The target is a phage tail assembly protein from Betaproteobacteria, or possibly one domain of it.

Target sequence: MKITLKFPFTTAAGVRIDSLDLPRPKRADLKAAQKFSSDPVDQEDFLFSRLTGLVVEDLDQLDVADSKVLSDAFQSMASGGEITQAAGRDPAAGTTATAV

The site is largely helical. F36, F46 and L51 offer hydrophobic surface among charged residues such as D29, D45 and R50, and a short loop, G53 to V55, runs alongside.

The binder is a nanobody, numbered sequentially along its chain rather than by an antibody scheme.

Starting design: QVQLVESGGGLVQAGGSLRLSCAASGFTSDDIHIHWYRQAPGKEREWVAAITLYYGITHYADSVKGRFTISRDNAKNTVYLQMNSLKPEDTAVYYCNVAPIGYRPGENSYWGQGTQVTVSS

Predicted structure:
């Protein structure tokens, strides 16, 4: 899933980041994050570092709005892709995922 | 113990190509970032490219995009930097760096000894 950032940024190494392309997450990704730490914040950092290829220092430079977009994209993919296809445009653009 | 050995450096004319290798040993997990850095004489060390081993996700410095390609062979625990269209400005010692995913810069990272690349005009 490709995510266009609302607030592009430049990494510590000087790379301009304006989009992220995430693989579909698997059970192995969740298990690796749980093995890394019992702290949910550390688990999330590990998970998104694994899925984006960015080091945690660079993930810390994401705007909070884009951090939420990233979390929402993860949650959408975890729902089996139905929400992703229905929201293949900006998820806030007037299509709402059905509540479970 | 973690060890990194770079190889493949040498002398090449401008417009030429080289492939660098970074052989990593002592790691037990694919949850690592592998980086290439370079340092020219009298200059600060400069980041060049990175790859993650698990998903193979790559990032490049703007100065090398379109000319350099980082790739991996997980069966050999080896990362490659294919350098095409080389310029004299690419002359430097190239270093491999390995860091585990989820850690901050400088934590649990390891460096190789470097390989010299010289591009003549």

Each variant is made from the best design so far, the incumbent, and compared with it. All structures and binding outcomes are computed, and none has been checked by experiment.

## Variant 1: H33F

The variant with H to F at position 33, in CDR1, probably binds more strongly. H33 hydrogen-bonds to target S49 and rests against G53 and V55. Phenylalanine gives up the bond but also reaches target L54, and broader nonpolar coverage of the loop may repay the loss. This becomes the incumbent.

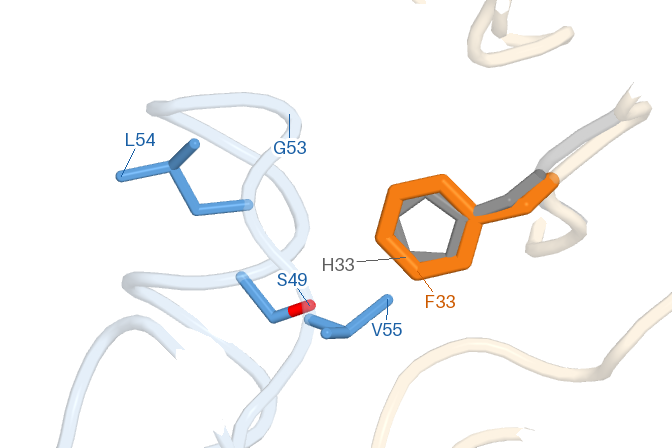
H33F beside target S49, G53, L54 and V55, with the old side chain gray, the new one orange and target residues blue. Here and below, any dashes link polar atoms that lie close in one sampled model; the text goes by what most predictions agree on, which may be fewer bonds.

## Variant 2: Y55R

With Y to R at position 55, in CDR2, predicted binding is weaker than the incumbent's. Tyrosine lies against target P23, D29, R50 and L51 and hydrogen-bonds to D29. Arginine forms a salt bridge with D29 and bonds to the backbone of target R24, but these apparently cannot replace the ring's packing. Y55 stays.

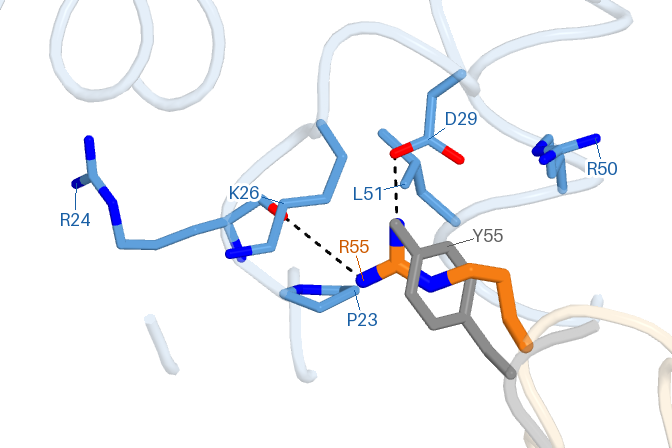
Y55R with target P23, R24, D29, R50 and L51.

## Variant 3: L53W

Per the model, L to W at position 53 leaves affinity about the same. Neither side chain at this CDR2 position makes steady contact with the target, so the extra bulk has little to act on. The incumbent keeps leucine.

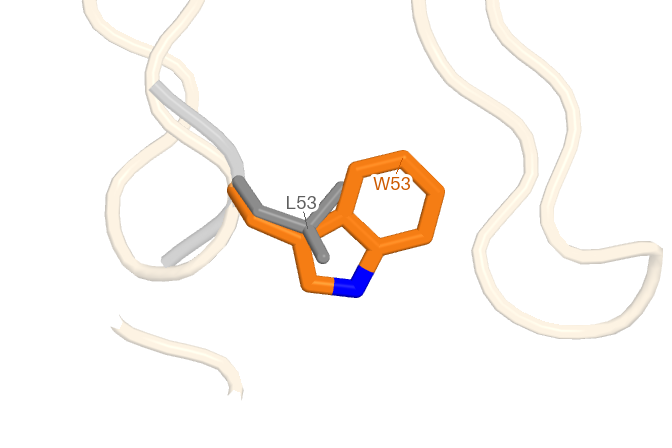
L53W, with no target residue close enough to draw.

## Variant 4: Y54T

For Y to T at position 54, in CDR2, binding probably deteriorates sharply. Threonine still touches target R50, as tyrosine does, but the binder's neighboring Y55 loses its own contact with R50. An aromatic face suits arginine's flat, charged end, and a short side chain may be a poor substitute. The mutation is dropped.

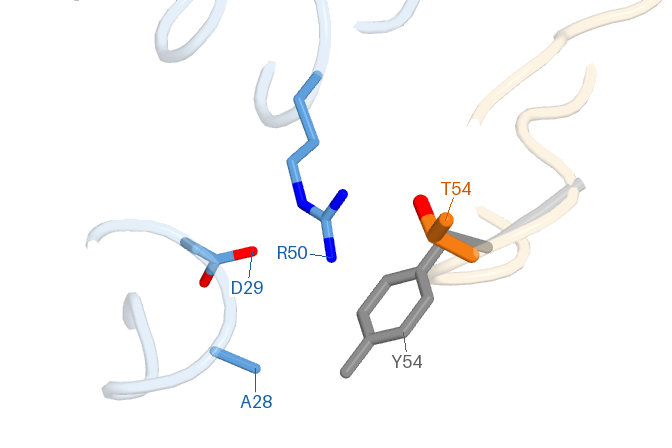
Y54T near target A28, D29 and R50.

## Variant 5: F33I

Changing F to I at position 33 probably weakens binding. Isoleucine keeps target V55 but loses G53 and L54, although binder Y54 gains a hydrogen bond to target R50. Being hydrophobic seems insufficient here: a flat ring may cover the loop better than a branched chain. F33 stays.

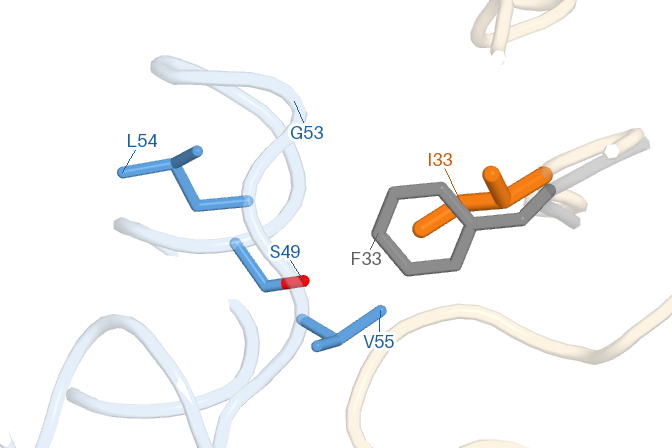
F33I with target S49, G53, L54 and V55.

## Variant 6: Y54D

Binding strength with Y to D at position 54 seems far lower in the prediction. Aspartate might in principle pair with target R50, but the variant has no reliable placement, so its contacts cannot be read. Losing the ring is a plausible cause, as with threonine, and tyrosine remains.

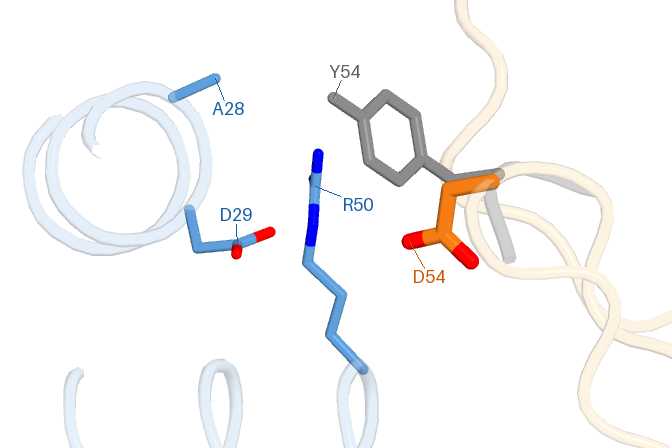
Y54D near target A28, D29 and R50.

## Variant 7: A99L

Per the model, A to L at position 99, in CDR3, boosts affinity. Alanine makes no lasting target contact, while leucine reaches target V55, likely filling space beside that hydrophobic side chain. Binder Y54 also gains a hydrogen bond to target R50. Leucine joins F33 in the incumbent.

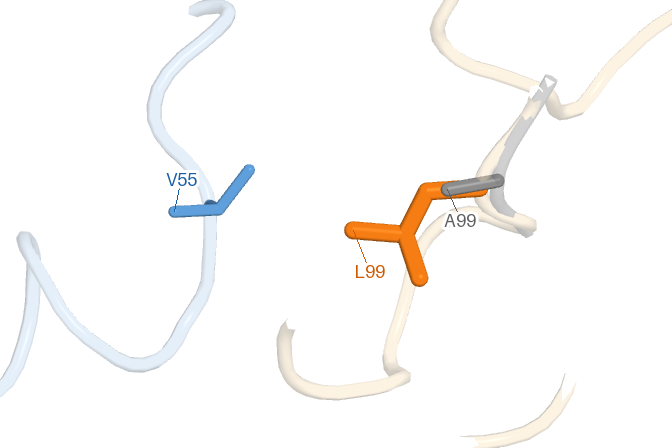
A99L beside target V55.

## Variant 8: L99I

With L to I at position 99, binding probably deteriorates. The contact with target V55 disappears, binder H59 leaves target G53, and binder Y103 leaves target F36. Isoleucine matches leucine in size but branches closer to the backbone, so shape seems to matter. L99 stays.

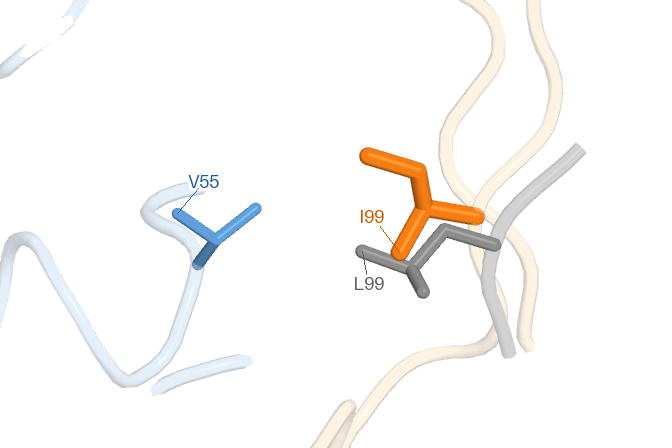
L99I beside target V55.

## Variant 9: G102W and R104N

Combining G to W at position 102 with R to N at position 104, both in CDR3, probably weakens binding greatly. In the incumbent, G102 grazes target F36, F46, S49 and V56, and R104 forms a salt bridge with target D60. The variant cannot be placed confidently. Crowding by tryptophan, the lost charge or both could be responsible, and neither mutation is kept.

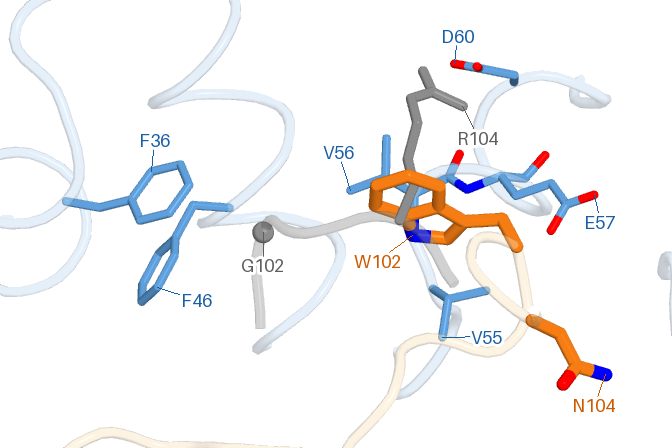
G102W and R104N laid onto the earlier design's pose, with target F36, F46, V56 and D60.

## Variant 10: F33H and I34V

With F to H at position 33 and I to V at position 34, predicted binding is stronger than the incumbent's. Histidine restores the hydrogen bond to target S49 and retains G53 and V55, while letting go of L54. Binder T52 gains contact with target G53. Position 34, also in CDR1, has no steady target contact either way.

Phenylalanine beat histidine earlier, but L99 and V34 are now present, so the preference may depend on context, or valine may help indirectly. Neither mutation can take sole credit, and both carry forward with L99.

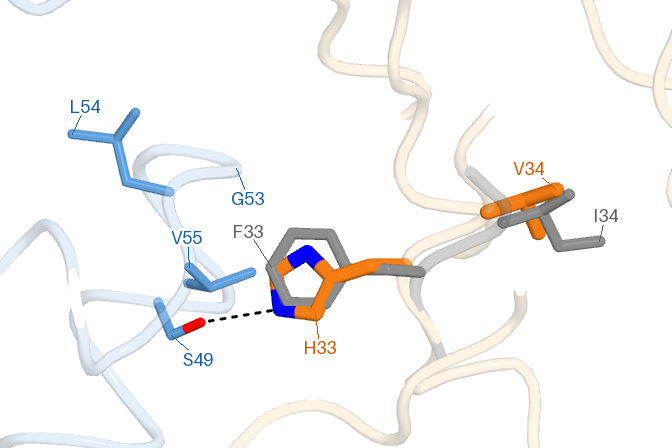
F33H and I34V with target S49, G53, L54 and V55.

## Variant 11: G102D

Per the model, G to D at position 102 lowers affinity. Aspartate settles against target F36, a poor partner for a negative charge. Binder H33 loses its hydrogen bond to target S49, H59 loses its bond to the target's T52 backbone, and I57 leaves target L51. New contacts, including a bond from the binder's I101 backbone to S49, apparently fall short of compensating. Glycine stays.

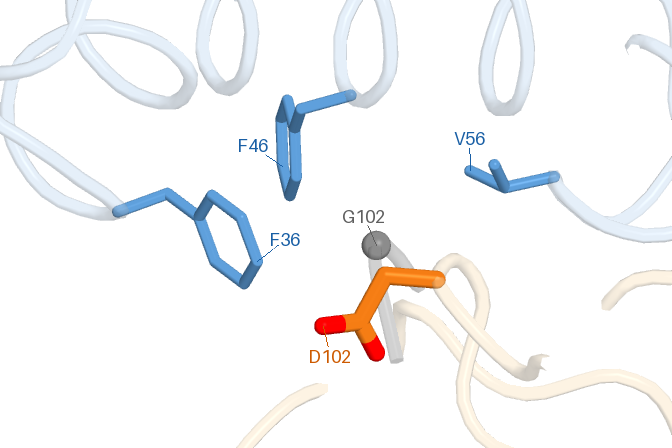
G102D with target F36, F46 and V56.

## Variant 12: I57R

For I to R at position 57, in CDR2, binding probably deteriorates sharply. Isoleucine nestles against target L51, T52 and G53. Arginine adds a salt bridge with target D21 and hydrogen bonds to the backbones of D21 and L51. However, binder H33 and H59 both lose target G53, and H59 loses its backbone partner at target T52. The long side chain seems to gain contacts at its neighbors' expense, and it is dropped.

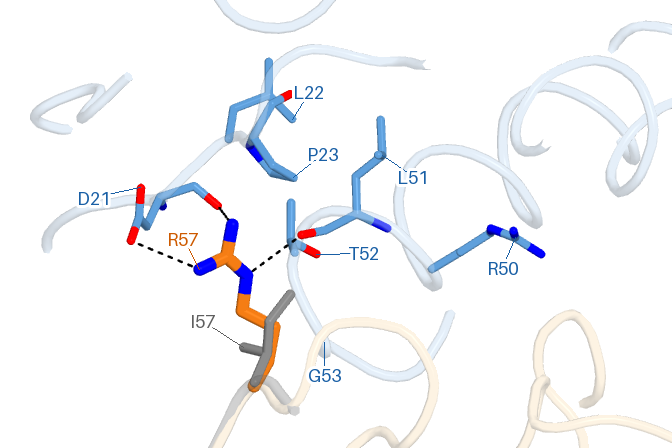
I57R with target D21, P23, L51, T52 and G53.

## Variant 13: Y54A and Y55F

The variant with Y to A at position 54 and Y to F at position 55 probably binds much less strongly. Alanine still touches target R50, and phenylalanine preserves the ring's packing, but the tyrosines' hydrogen bonds to target R50 and D29 are gone. The blame cannot be divided between the lost hydroxyls and the lost ring at 54. Both tyrosines stay.

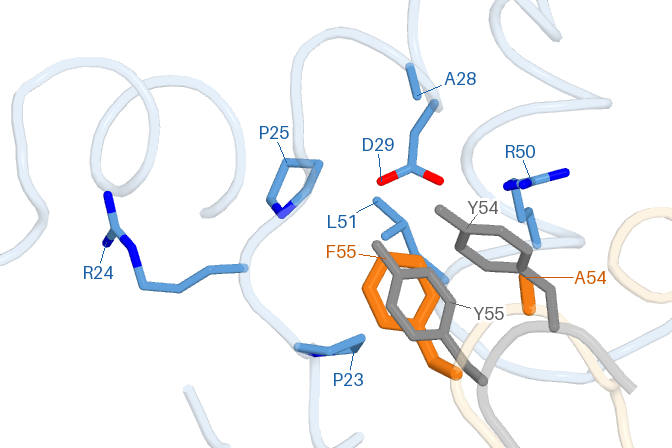
Y54A and Y55F with target P23, D29, R50 and L51.

## Variant 14: T52E and R104I

With T to E at position 52, in CDR2, and R to I at position 104, computed binding falls far below the incumbent's. Glutamate keeps threonine's contact with target G53 and reaches R50, but forms no salt bridge. Isoleucine loses the salt bridge to target D60 with nothing steady in its place, and binder L99 slips off target V55. Either mutation could be costly, and both are discarded.

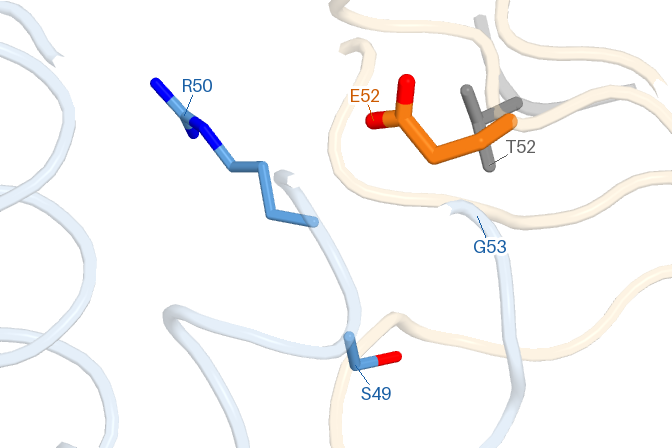
T52E with target S49, R50 and G53.

## Variant 15: I101Y

Per the model, I to Y at position 101, in CDR3, greatly lowers affinity. Isoleucine fits against target F46, S49 and R50, and tyrosine loses S49. In CDR2, I57 leaves target L51 and H59 loses its hold on target T52 and G53, suggesting that the larger ring shifts the binder. I101 stays.

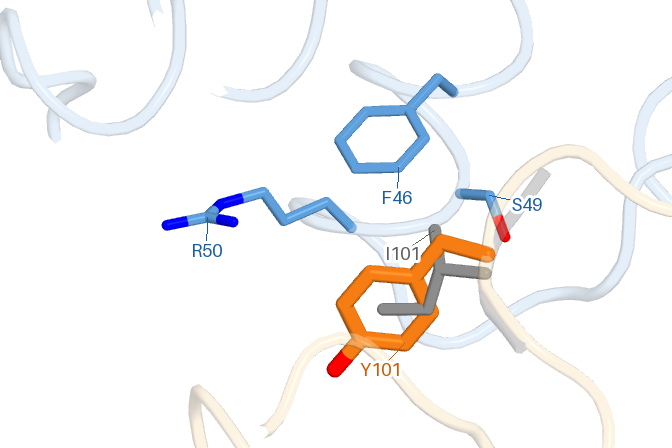
I101Y with target F46, S49 and R50.

## Variant 16: Y55F and R104L

For Y to F at position 55 with R to L at position 104, binding probably deteriorates severely. The mutations remove the hydroxyl that bonds to target D29 and the charge that pairs with target D60. No dependable pose emerges, so their separate effects are unknown. The incumbent stands.

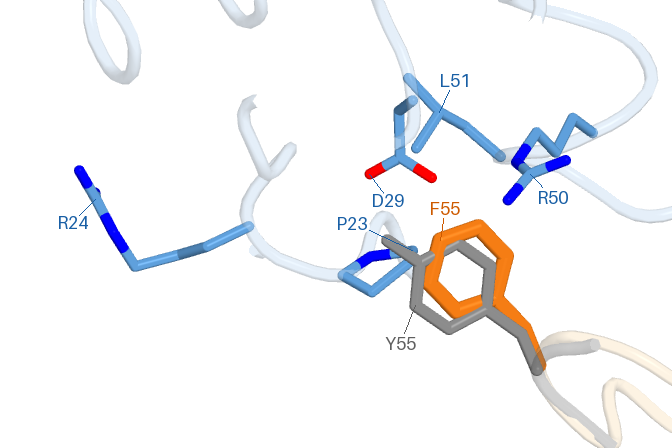
Y55F with target P23, D29, R50 and L51.

## Variant 17: Y54F and G102L

The variant with Y to F at position 54 and G to L at position 102 probably binds far more weakly. Phenylalanine lacks the hydroxyl that bonds to target R50, and leucine adds bulk where glycine skims target F36 and F46. The placement is too uncertain for contacts to explain the result, and neither mutation is kept.

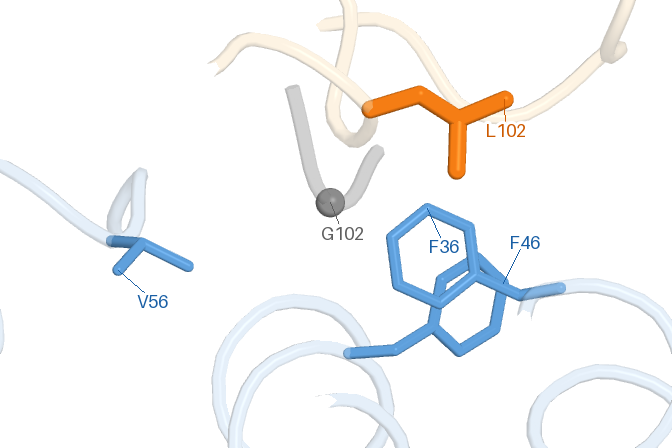
G102L with target F36, F46 and V56.

## Variant 18: H33I

With H to I at position 33, predicted binding is weaker than the incumbent's. The hydrogen bond to target S49 and the contact with V55 give way to a faint brush with G53, and binder R104 loses its salt bridge to target D60. Isoleucine has now trailed both ring-bearing residues, supporting a preference for a flat side chain. H33 stays.

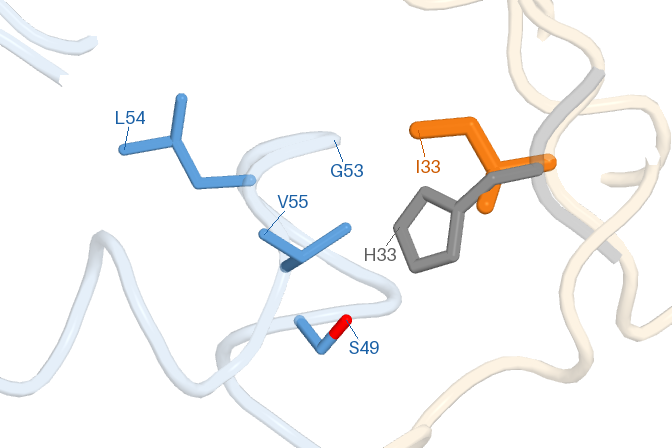
H33I with target S49, G53, L54 and V55.

## Variant 19: G102P

Per the model, G to P at position 102 boosts affinity. Where glycine only grazes the surface, proline sits against target F36, D45 and F46. Binder Y103 gains contact with target V55 and a backbone-to-backbone hydrogen bond with V56, and H33 reaches target L54.

The hydrogen bonds from H33 to target S49 and from Y54 to target R50 are lost, as is L99's contact with V55. Proline's compact, uncharged ring may outweigh this by fitting the aromatic patch and stiffening CDR3. It is carried forward.

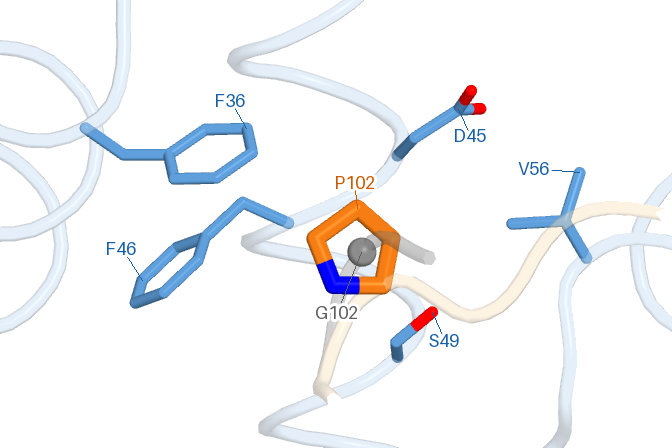
G102P with target F36, D45, F46, S49 and V56.

## The resulting design

The best design overall is variant 19, which differs from the start by I to V at position 34, A to L at position 99 and G to P at position 102. It is predicted to bind far more strongly than the start, with a confidently modelled interface. Its R104 now forms salt bridges with target D42 and D45 in place of D60.

Final sequence: QVQLVESGGGLVQAGGSLRLSCAASGFTSDDIHVHWYRQAPGKEREWVAAITLYYGITHYADSVKGRFTISRDNAKNTVYLQMNSLKPEDTAVYYCNVLPIPYRPGENSYWGQGTQVTVSS

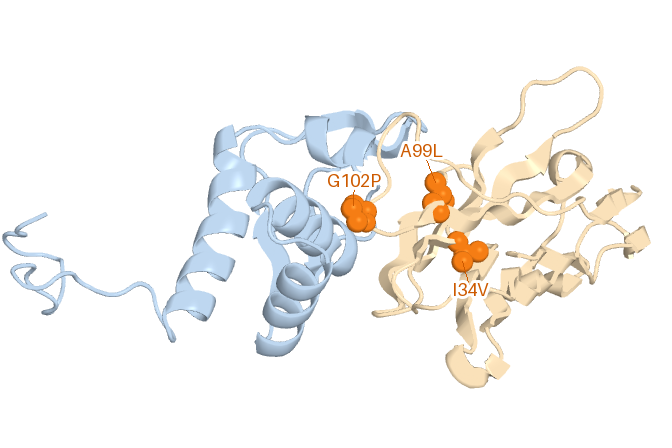
The final complex, with the target pale blue, the binder pale orange and the side chains that differ from the start as orange spheres.

## What this target wants

Around target R50, the predictions favor tyrosines at binder positions 54 and 55, the latter also bonding to target D29. Binder D31 pairs with R50 and framework W47 covers target A13 and V15, though neither was varied.

Along the target's L51 to V55 stretch, they favor a flat ring at binder position 33 and isoleucine over arginine at 57, with H59 bonding to the target's backbone. Leucine is preferred at 99, although its direct contact does not survive in the final model.

Against target F36 and F46, they favor compact nonpolar residues: isoleucine at binder position 101 and proline at 102. Arginine at 104 finds acidic partners and seems worth keeping, though it was only replaced alongside other mutations.

The predictions argue against small side chains at 54, isoleucine at 33 or 99, tyrosine at 101, and aspartate or possibly bulk at 102. Arginine at 55 or 57 carries a broader warning: a new salt bridge can cost more in surrounding fit than it returns.